Target, a putative 3-methyladenine DNA glycosylase from Spiroplasma (possibly a single domain of it): MQNAVVVARELLGKYLVRIINGKKIVCKIIETEAYDGPDDDANHGFNNNRSSRNKTLFWKGGFAHVFLIYGMYYCFNIVTDKTDYPSAVLLRAGEIIIDETVPGFVSTPRLANGPGKLSRYLKITKADDGHALLESSVLYLVEDIVLPTIDITTTSRVNIEYATNFKLKPYRFYITDHKAVSKK

Starting design, a 66-residue minibinder: SPRAEFERLRRELARYKERADRFEGMLSFLGVEPEEVSDADLRRLSEVLREELREARAAARRARRR

Predicted structure:
């Protein structure tokens, strides 16, 4: 239910969990971008424009919104705010902490250091669009933990050259100096 | 004419620069270096880029006619 900019900051350091065949993949959220409301011309919901590709963006907060970019990469977003207010947080990068599907798993910062890589690692596809992230047993956020203070770097969003009004808004957030950040 | 040749070369350079800039933007959004992307994915990204540039040029021509 909270604003996308607030949620984008608050998600840093929290976990997205994927269950596949009873096995757990745990992704620590390292980098986010906020897309906030009908006035944000970088947002797919700009001017409250609705299409078959962005219906979930208008749902109440707590649902997955998944879309295809460049014809081949999925981007995973968490819907925020109230119903009929188009807003979401894009997960741009994560650190894979646990992967029970890989015997002897060893994490590296490059496994999910980009929005396409993150989605591919967690096996997120369009079928996950509209998934209830706070109620699911197979794809869910762990939000009930109190995190220590972390250093957050705030900057503009990546490659939204077509935007004018909101292009320079400081809506990209990441854990400062983290090796998994997609773009320094 | 020398002026016409100069202007042709300038337009050609501008087109290549726009193409390169857009391609770098796609990679930057994805957070990847070209070396991290398979040849098949690079070819697909290049095809998407060409289609986007054709559409942008067509839109620009329509705008000037109005």
């Amino acid at each position: 239910m909270q604003n996308a900019v607030v949620v984008a900051r608050e998600l840093l350091g929290k976990y997205l969990v994927r269950i596949i065949n009873g096995k757990k993949i745990v992704c620590k959220i390292i980098e986010t971008e906020a897309y906030d409301g009908p006035d944000d011309d970088a947002n797919h919901g700009f001017n409250n424009n609705r299409s078959s590709r962005n219906k979930t963006l208008f749902w109440k907060g707590g649902f997955a919104h998944v879309f295809l970019i460049y014809g081949m990469y999925y981007c995973f977003n968490i819907v925020t705010d109230k119903t009929d207010y188009p807003s979401a947080v894009l997960l741009r990068a994560g650190e894979i902490i646990i992967d029970e599907t890989v015997p002897g798993f060893v994490s590296t910062p490059r496994l999910a250091n980009g929005p396409g890589k993150l989605s591919r690692y967690l096996k997120i596809t369009k079928a996950d669009d509209g998934h209830a992230l706070l109620e699911s047993s197979v794809l869910y956020l762990v939000e009930d933990i109190v995190l220590p203070t972390i250093d957050i770097t705030t900057t503009s969003r990546v490659n939204i050259e077509y935007a004018t009004n909101f292009k320079l808004k400081p809506y990209r957030f990441y854990i400062t100096d983290h090796k998994a950040v997609s773009k320094k | 004419s020398p002026r016409a040749e100069f202007e042709r070369l300038r337009r050609e350079l501008a087109r290549y620069k726009e193409r390169a800039d857009r391609f770098e933007g796609m990679l930057s959004f994805l957070g990847v270096e070209p070396e991290e992307v398979s040849d098949a994915d690079l070819r697909r990204l290049s095809e998407v880029l060409r289609e986007e540039l054709r559409e942008a040029r067509a839109a620009a021509r329509r705008a000037r006619r109005r």

The site combined a hydrophobic patch, including the target's Ile69, Tyr70, Met72, Tyr73 and Leu90, with basic residues such as Arg92, Arg110 and Lys183. All structures and binding effects described here were predicted by computation, and none is an experimental result.

In the starting model, the binder's second helix set Phe29 against the target's Ile69, Cys75, Leu90, Pro115 and Asn159, with its backbone hydrogen-bonded to Arg92. On the same helix, Met26 and Leu30 met the target tyrosines, while the Gly25 backbone and Ser28 formed hydrogen bonds to the target's Asn159 and Lys183, respectively. The binder's loop residue Glu36 paired with the target's Arg110 and Lys117, and Asp41, Arg44, Leu45 and Val48 of the third helix covered the target's Tyr70 and Met72. Each step altered the binder and was compared with the baseline, the best design up to that point.

The first step changed leucine 45 to glutamine, and the variant was predicted to bind more weakly. Leu45 had rested on the target's Tyr70 and Met72, whereas the glutamine variant could not be placed reliably. A polar amide was probably a poor replacement for hydrocarbon between an aromatic ring and a methionine.

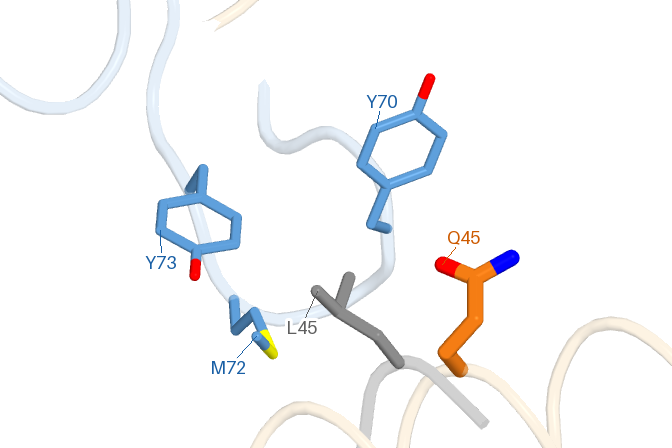
Leucine 45 to glutamine, overlaid on the earlier pose near Tyr70, Met72 and Tyr73, with the old side chain in gray, the new one in orange and target residues in blue. Dashes in these pictures mark polar contacts in a single prediction; only those that persist from model to model count as bonds in the text.

Arginine 22 to lysine and leucine 30 to isoleucine, made together, left predicted binding essentially unchanged. Neither basic residue at position 22 held a lasting contact. Ile30 kept the leucine's packing on the target's Tyr70 and Tyr73 and added a backbone hydrogen bond to Gly116. The binder's Val32 reached the target's Lys117, and Ser28 exchanged its bond to Lys183 for a backbone bond to Arg92. These rearrangements brought no net benefit, and the baseline stood.

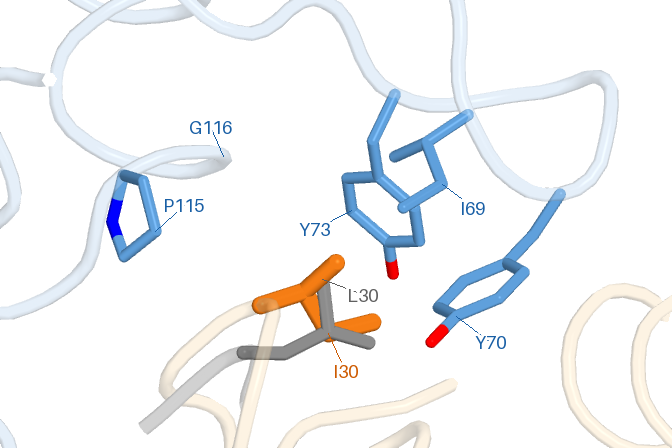
Leucine 30 to isoleucine, with the target's Ile69, Tyr70, Tyr73, Pro115 and Gly116.

Substituting leucine 45 to isoleucine gave a design that underperformed in silico. No dependable pose replaced the leucine's packing on the target's Tyr70 and Met72. Isoleucine is equally large and hydrophobic but branches nearer the backbone, which suggested that shape mattered at this helical position.

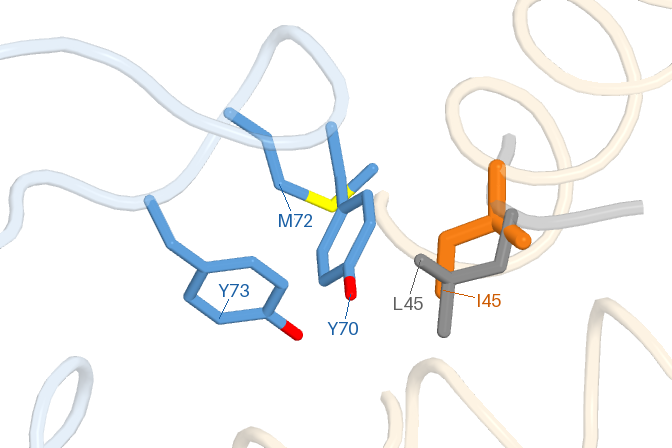
Leucine 45 to isoleucine, beside the target's Tyr70, Met72 and Tyr73.

The next step, phenylalanine 29 to leucine, was predicted to destabilize the complex. The ring had nestled among the target's Ile69, Cys75, Leu90 and Pro115, and without it the binder's position became uncertain. Leucine presumably lacked the reach and flat surface needed to fill that space.

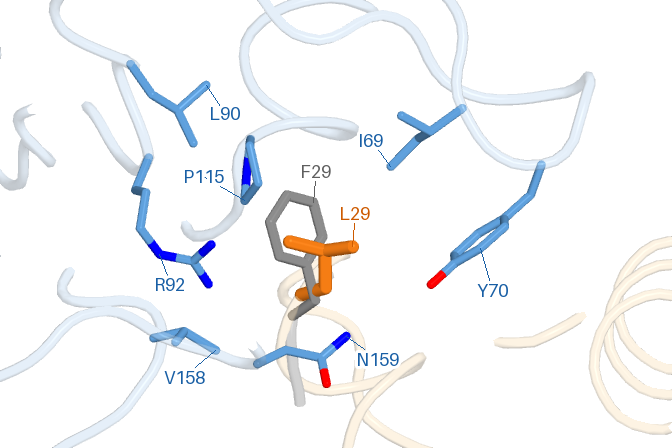
Phenylalanine 29 to leucine, among target residues including Ile69, Leu90, Arg92 and Pro115.

Changing leucine 30 to phenylalanine made little difference in silico. Leucine had contacted the target's Tyr70 and Tyr73, while the ring contacted Ile69, Tyr73 and Cys75. The binder's Val32 also met Tyr73, but its Phe29 lost Ile69 and its Leu45 lost Tyr70. The larger side chain seemed to redistribute packing without improving it, and it was not kept.

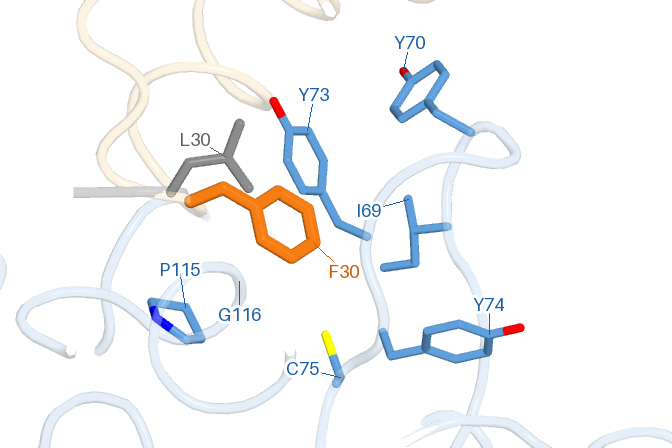
Leucine 30 to phenylalanine, with nearby target residues including Ile69, Tyr70, Tyr73 and Cys75.

With methionine 26 to tyrosine and phenylalanine 29 to leucine combined, the design was predicted to bind much more weakly. Met26 had lain against the target's Tyr70, next to the hydrophobic cluster around Phe29, and the double variant had no trustworthy pose. Leu29 had already been unfavorable alone. The larger loss hinted that a rigid tyrosine at 26 added to the problem, although it was never tested separately.

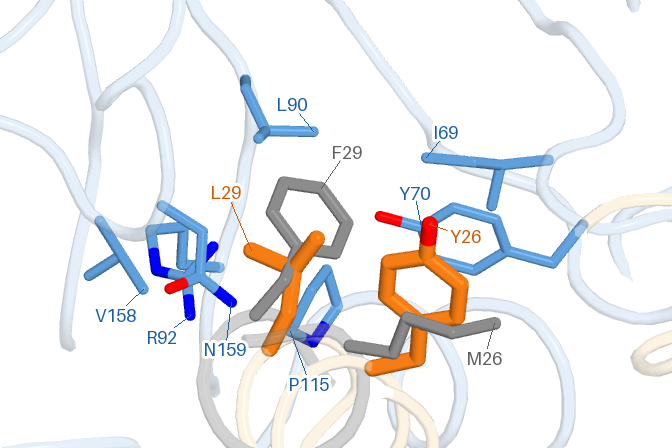
Methionine 26 to tyrosine and phenylalanine 29 to leucine, near target residues including Ile69, Tyr70, Leu90 and Arg92.

Arginine 22 to glutamine outperformed the starting design in silico and gave a new baseline. The arginine had made no persistent contact, and the glutamine only grazed the target's Tyr70. The larger changes lay nearby: the binder's Phe23 now packed on Tyr70, and Met26 and Leu30 reached Ile69. Leu30 loosened its contact with Tyr70, and Glu36 lost its salt bridge to the target's Lys117. Removing a positive charge may have helped the helix settle against a site bordered by basic residues.

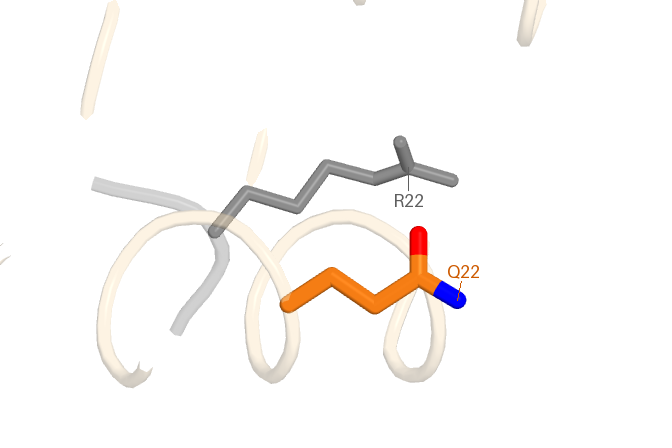
Arginine 22 to glutamine, with the old binder overlaid on the new pose and no target residue near enough to be drawn.

Next came glycine 31 to alanine, which was predicted to stabilize the complex. Glycine, in the loop after the second helix, had no steady partner, whereas alanine packed against the target's Ser182. The methyl group plausibly filled a small gap and may also have restrained the loop. Ala31 joined Gln22 in the baseline.

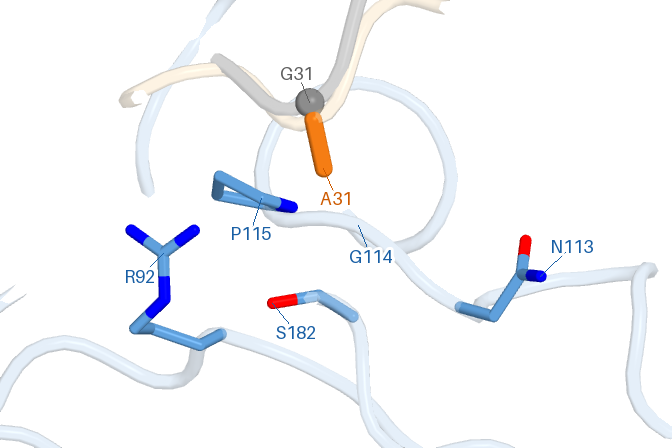
Glycine 31 to alanine, with the target's Arg92, Asn113, Gly114, Pro115 and Ser182.

When the substitution was leucine 45 to methionine, the design underperformed in silico. Methionine kept the contact with the target's Met72 but traded Tyr70 for Tyr73. As with isoleucine, hydrophobicity was not enough, and leucine's compact, forked end appeared to fit better than a flexible chain.

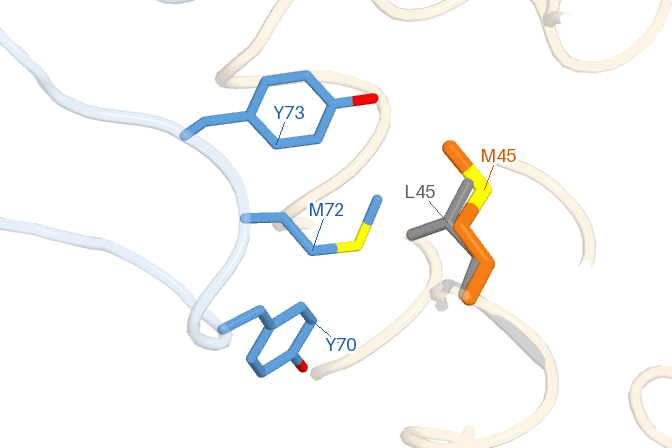
Leucine 45 to methionine, beside the target's Tyr70, Met72 and Tyr73.

Serine 28 to methionine had no clear effect on predicted binding and was not adopted. In this baseline, serine only brushed the target's Arg92 and Val158, and methionine added merely a glancing contact with Lys183. The position seemed to lie at the rim, where a longer side chain found little to bury itself against.

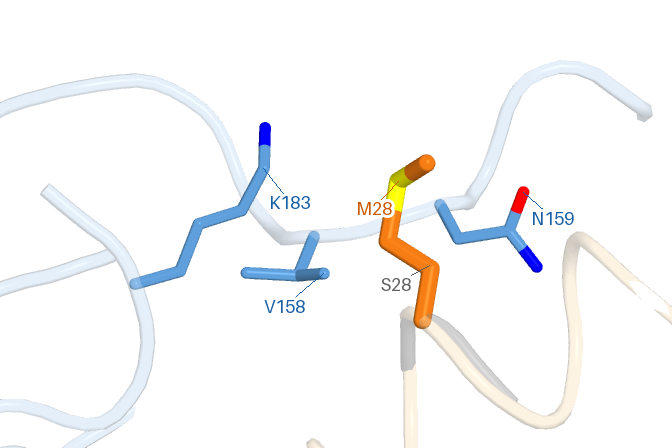
Serine 28 to methionine, near the target's Val158, Asn159 and Lys183.

The variant carrying aspartate 41 to methionine was predicted to bind far more weakly. By this stage, Asp41 both packed on the target's Met72 and formed a salt bridge with Arg120. Methionine retained Met72 and gained Tyr73 but could not pair with the arginine. The extra hydrophobic contact was apparently poor compensation for the lost charge pair.

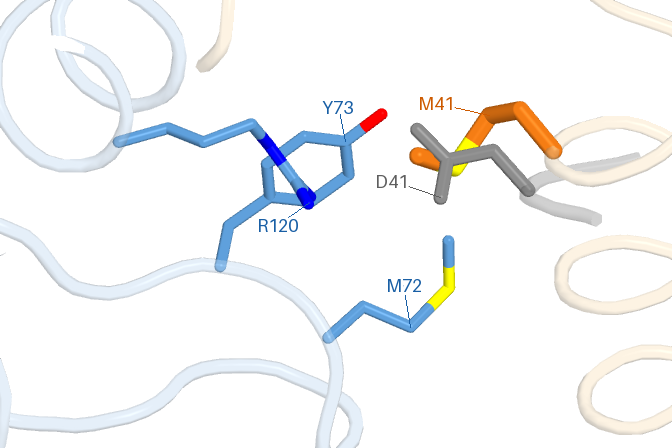
Aspartate 41 to methionine, with the target's Met72, Tyr73 and Arg120.

Alanine 31 to glutamate was predicted to destabilize the complex severely. Glutamate preserved the contact with the target's Ser182, added one with Lys183 and formed a salt bridge with Arg92, so the contacts did not explain the loss. Possibly the space suited only a small side chain, or stripping water from the carboxylate cost more than the ion pair returned.

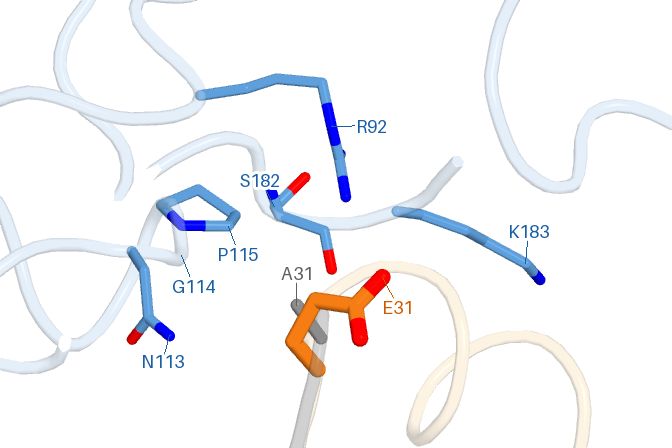
Alanine 31 to glutamate, among target residues including Arg92, Ser182 and Lys183.

Leucine 30 to phenylalanine was then tried on the baseline containing Gln22 and Ala31, where it underperformed by a wide margin in silico. Leu30 had been contacting the target's Ile69, Tyr70 and Tyr73, and the ring again took up Ile69, Tyr73 and Cys75. This time the binder's Phe23 lost Tyr70, and both Met26 and Phe29 lost Ile69. The ring seemed to undo packing that had arrived with Gln22, which would explain why a substitution tolerated in the starting design had become costly.

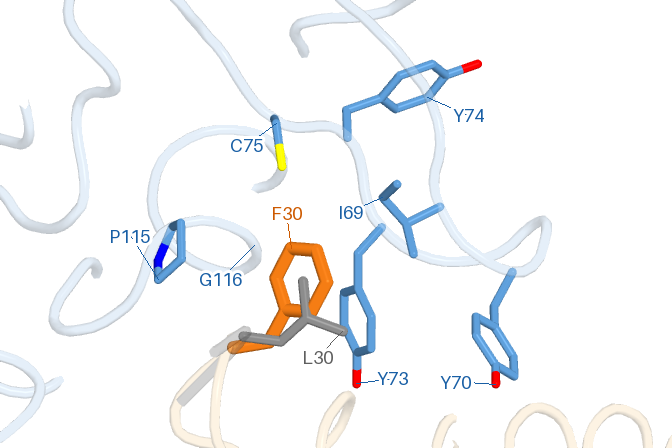
Leucine 30 to phenylalanine in the later baseline, with target residues including Ile69, Tyr70, Tyr73 and Cys75.

A change of glutamine 22 to leucine performed about as well as the baseline in silico, and glutamine stayed. Both side chains made only marginal contact with the target's Tyr70. Their equivalence suggested that the earlier gain owed more to removing arginine than to any particular interaction of the amide.

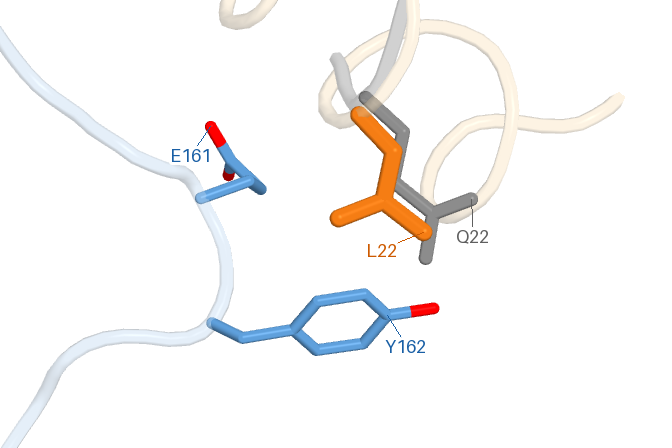
Glutamine 22 to leucine, with the target's Glu161 and Tyr162.

Phenylalanine 29 to aspartate, together with aspartate 41 to glutamate, was predicted to weaken binding greatly. The baseline had Phe29 on the target's Ile69 and Leu90 and Asp41 paired with Arg120, but the variant had no well-defined pose. A carboxylate in the hydrophobic pocket was the likelier cause, though the effect of lengthening the acid at 41 could not be separated from it.

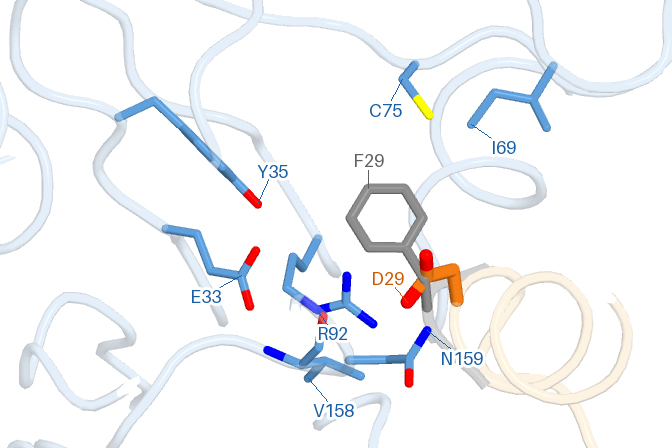
Phenylalanine 29 to aspartate, overlaid on the earlier pose near target residues including Glu33, Tyr35, Ile69 and Arg92.

Leucine 30 to lysine also underperformed heavily in silico. Where leucine had packed on the target's Ile69, Tyr70 and Tyr73, the lysine variant yielded no reliable arrangement. Burying a charged amine among those side chains would be expected to carry a large penalty.

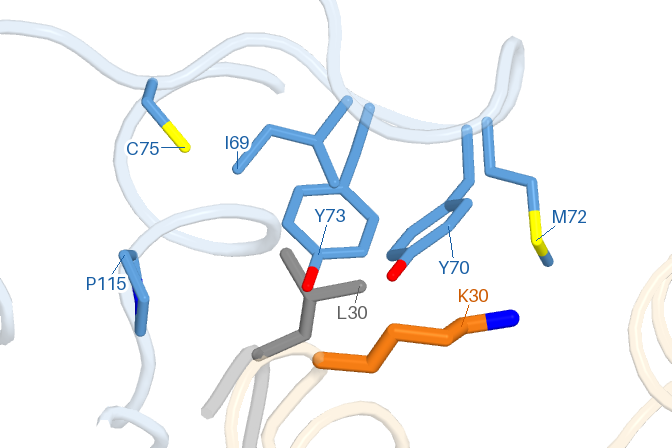
Leucine 30 to lysine, surrounded by target residues including Ile69, Tyr70, Met72 and Tyr73.

For phenylalanine 29 to arginine, the prediction was much weaker binding. The ring's packing on the target's Ile69 and Leu90 gave way to an uncertain pose. Arginine is large and has a planar end, but it would bring positive charge into a hydrophobic pocket beside the target's Arg92. Taken with the leucine and aspartate variants, this pointed to a need for both bulk and nonpolar character.

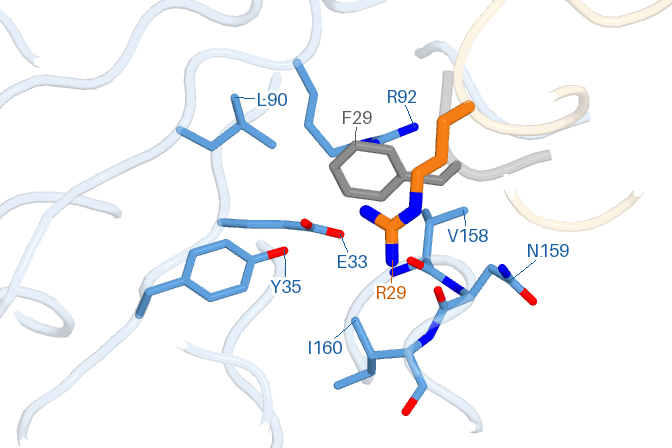
Phenylalanine 29 to arginine, overlaid on the earlier pose near target residues including Glu33, Tyr35, Leu90 and Arg92.

Valine 37 to threonine and arginine 44 to glutamine were introduced together, and the design was predicted to bind more tightly. In the loop, Val37 had lightly touched the target's Tyr73, while Thr37 had no regular contact. Gln44 packed on the target's Met72 just as arginine had. The contacts therefore offered no clear explanation. Less positive charge and a more polar loop surface might have helped, but neither substitution could be credited alone. Both were carried forward.

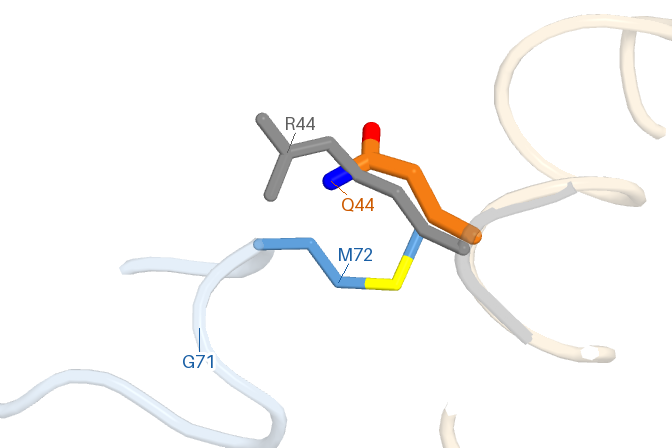
Arginine 44 to glutamine, beside the target's Gly71 and Met72.

This design, carrying Gln22, Ala31, Thr37 and Gln44, was the best overall. It had a confidently modelled interface and far outperformed the starting design in silico.

Final design: SPRAEFERLRRELARYKERADQFEGMLSFLAVEPEETSDADLRQLSEVLREELREARAAARRARRR

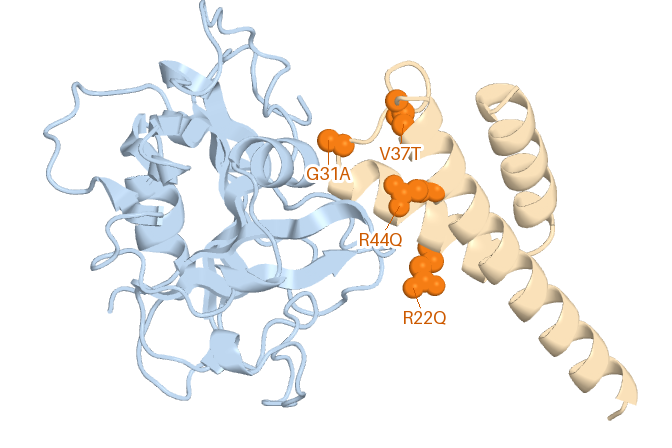
The final complex, with the target in pale blue, the binder in pale orange and the side chains that differ from the start as orange spheres.

The predictions favored a binder with a closely fitted hydrophobic center: phenylalanine at 29 against the target's Ile69 and Leu90, a leucine-sized aliphatic residue at 30 against Ile69 and Tyr73, and leucine at 45 against Met72. The binder's Phe23, Met26 and Val48 covered the target's Tyr70, while backbone hydrogen bonds joined Gly25 to the target's Asn159 and Phe29 to its Arg92. Around this center, the predictions favored a small alanine at 31 beside the target's Ser182, an aspartate at 41 to pair with Arg120, and an uncharged residue at 22. Glu36 kept its salt bridge to the target's Arg110, Thr37 and Gln44 were favored as a pair, and position 28 tolerated a larger side chain. The changes to avoid were charge at 29 or 30, a smaller residue at 29, a ring at 30 once the neighboring packing had formed, glutamate at 31, loss of the acid at 41, and even conservative replacements of Leu45.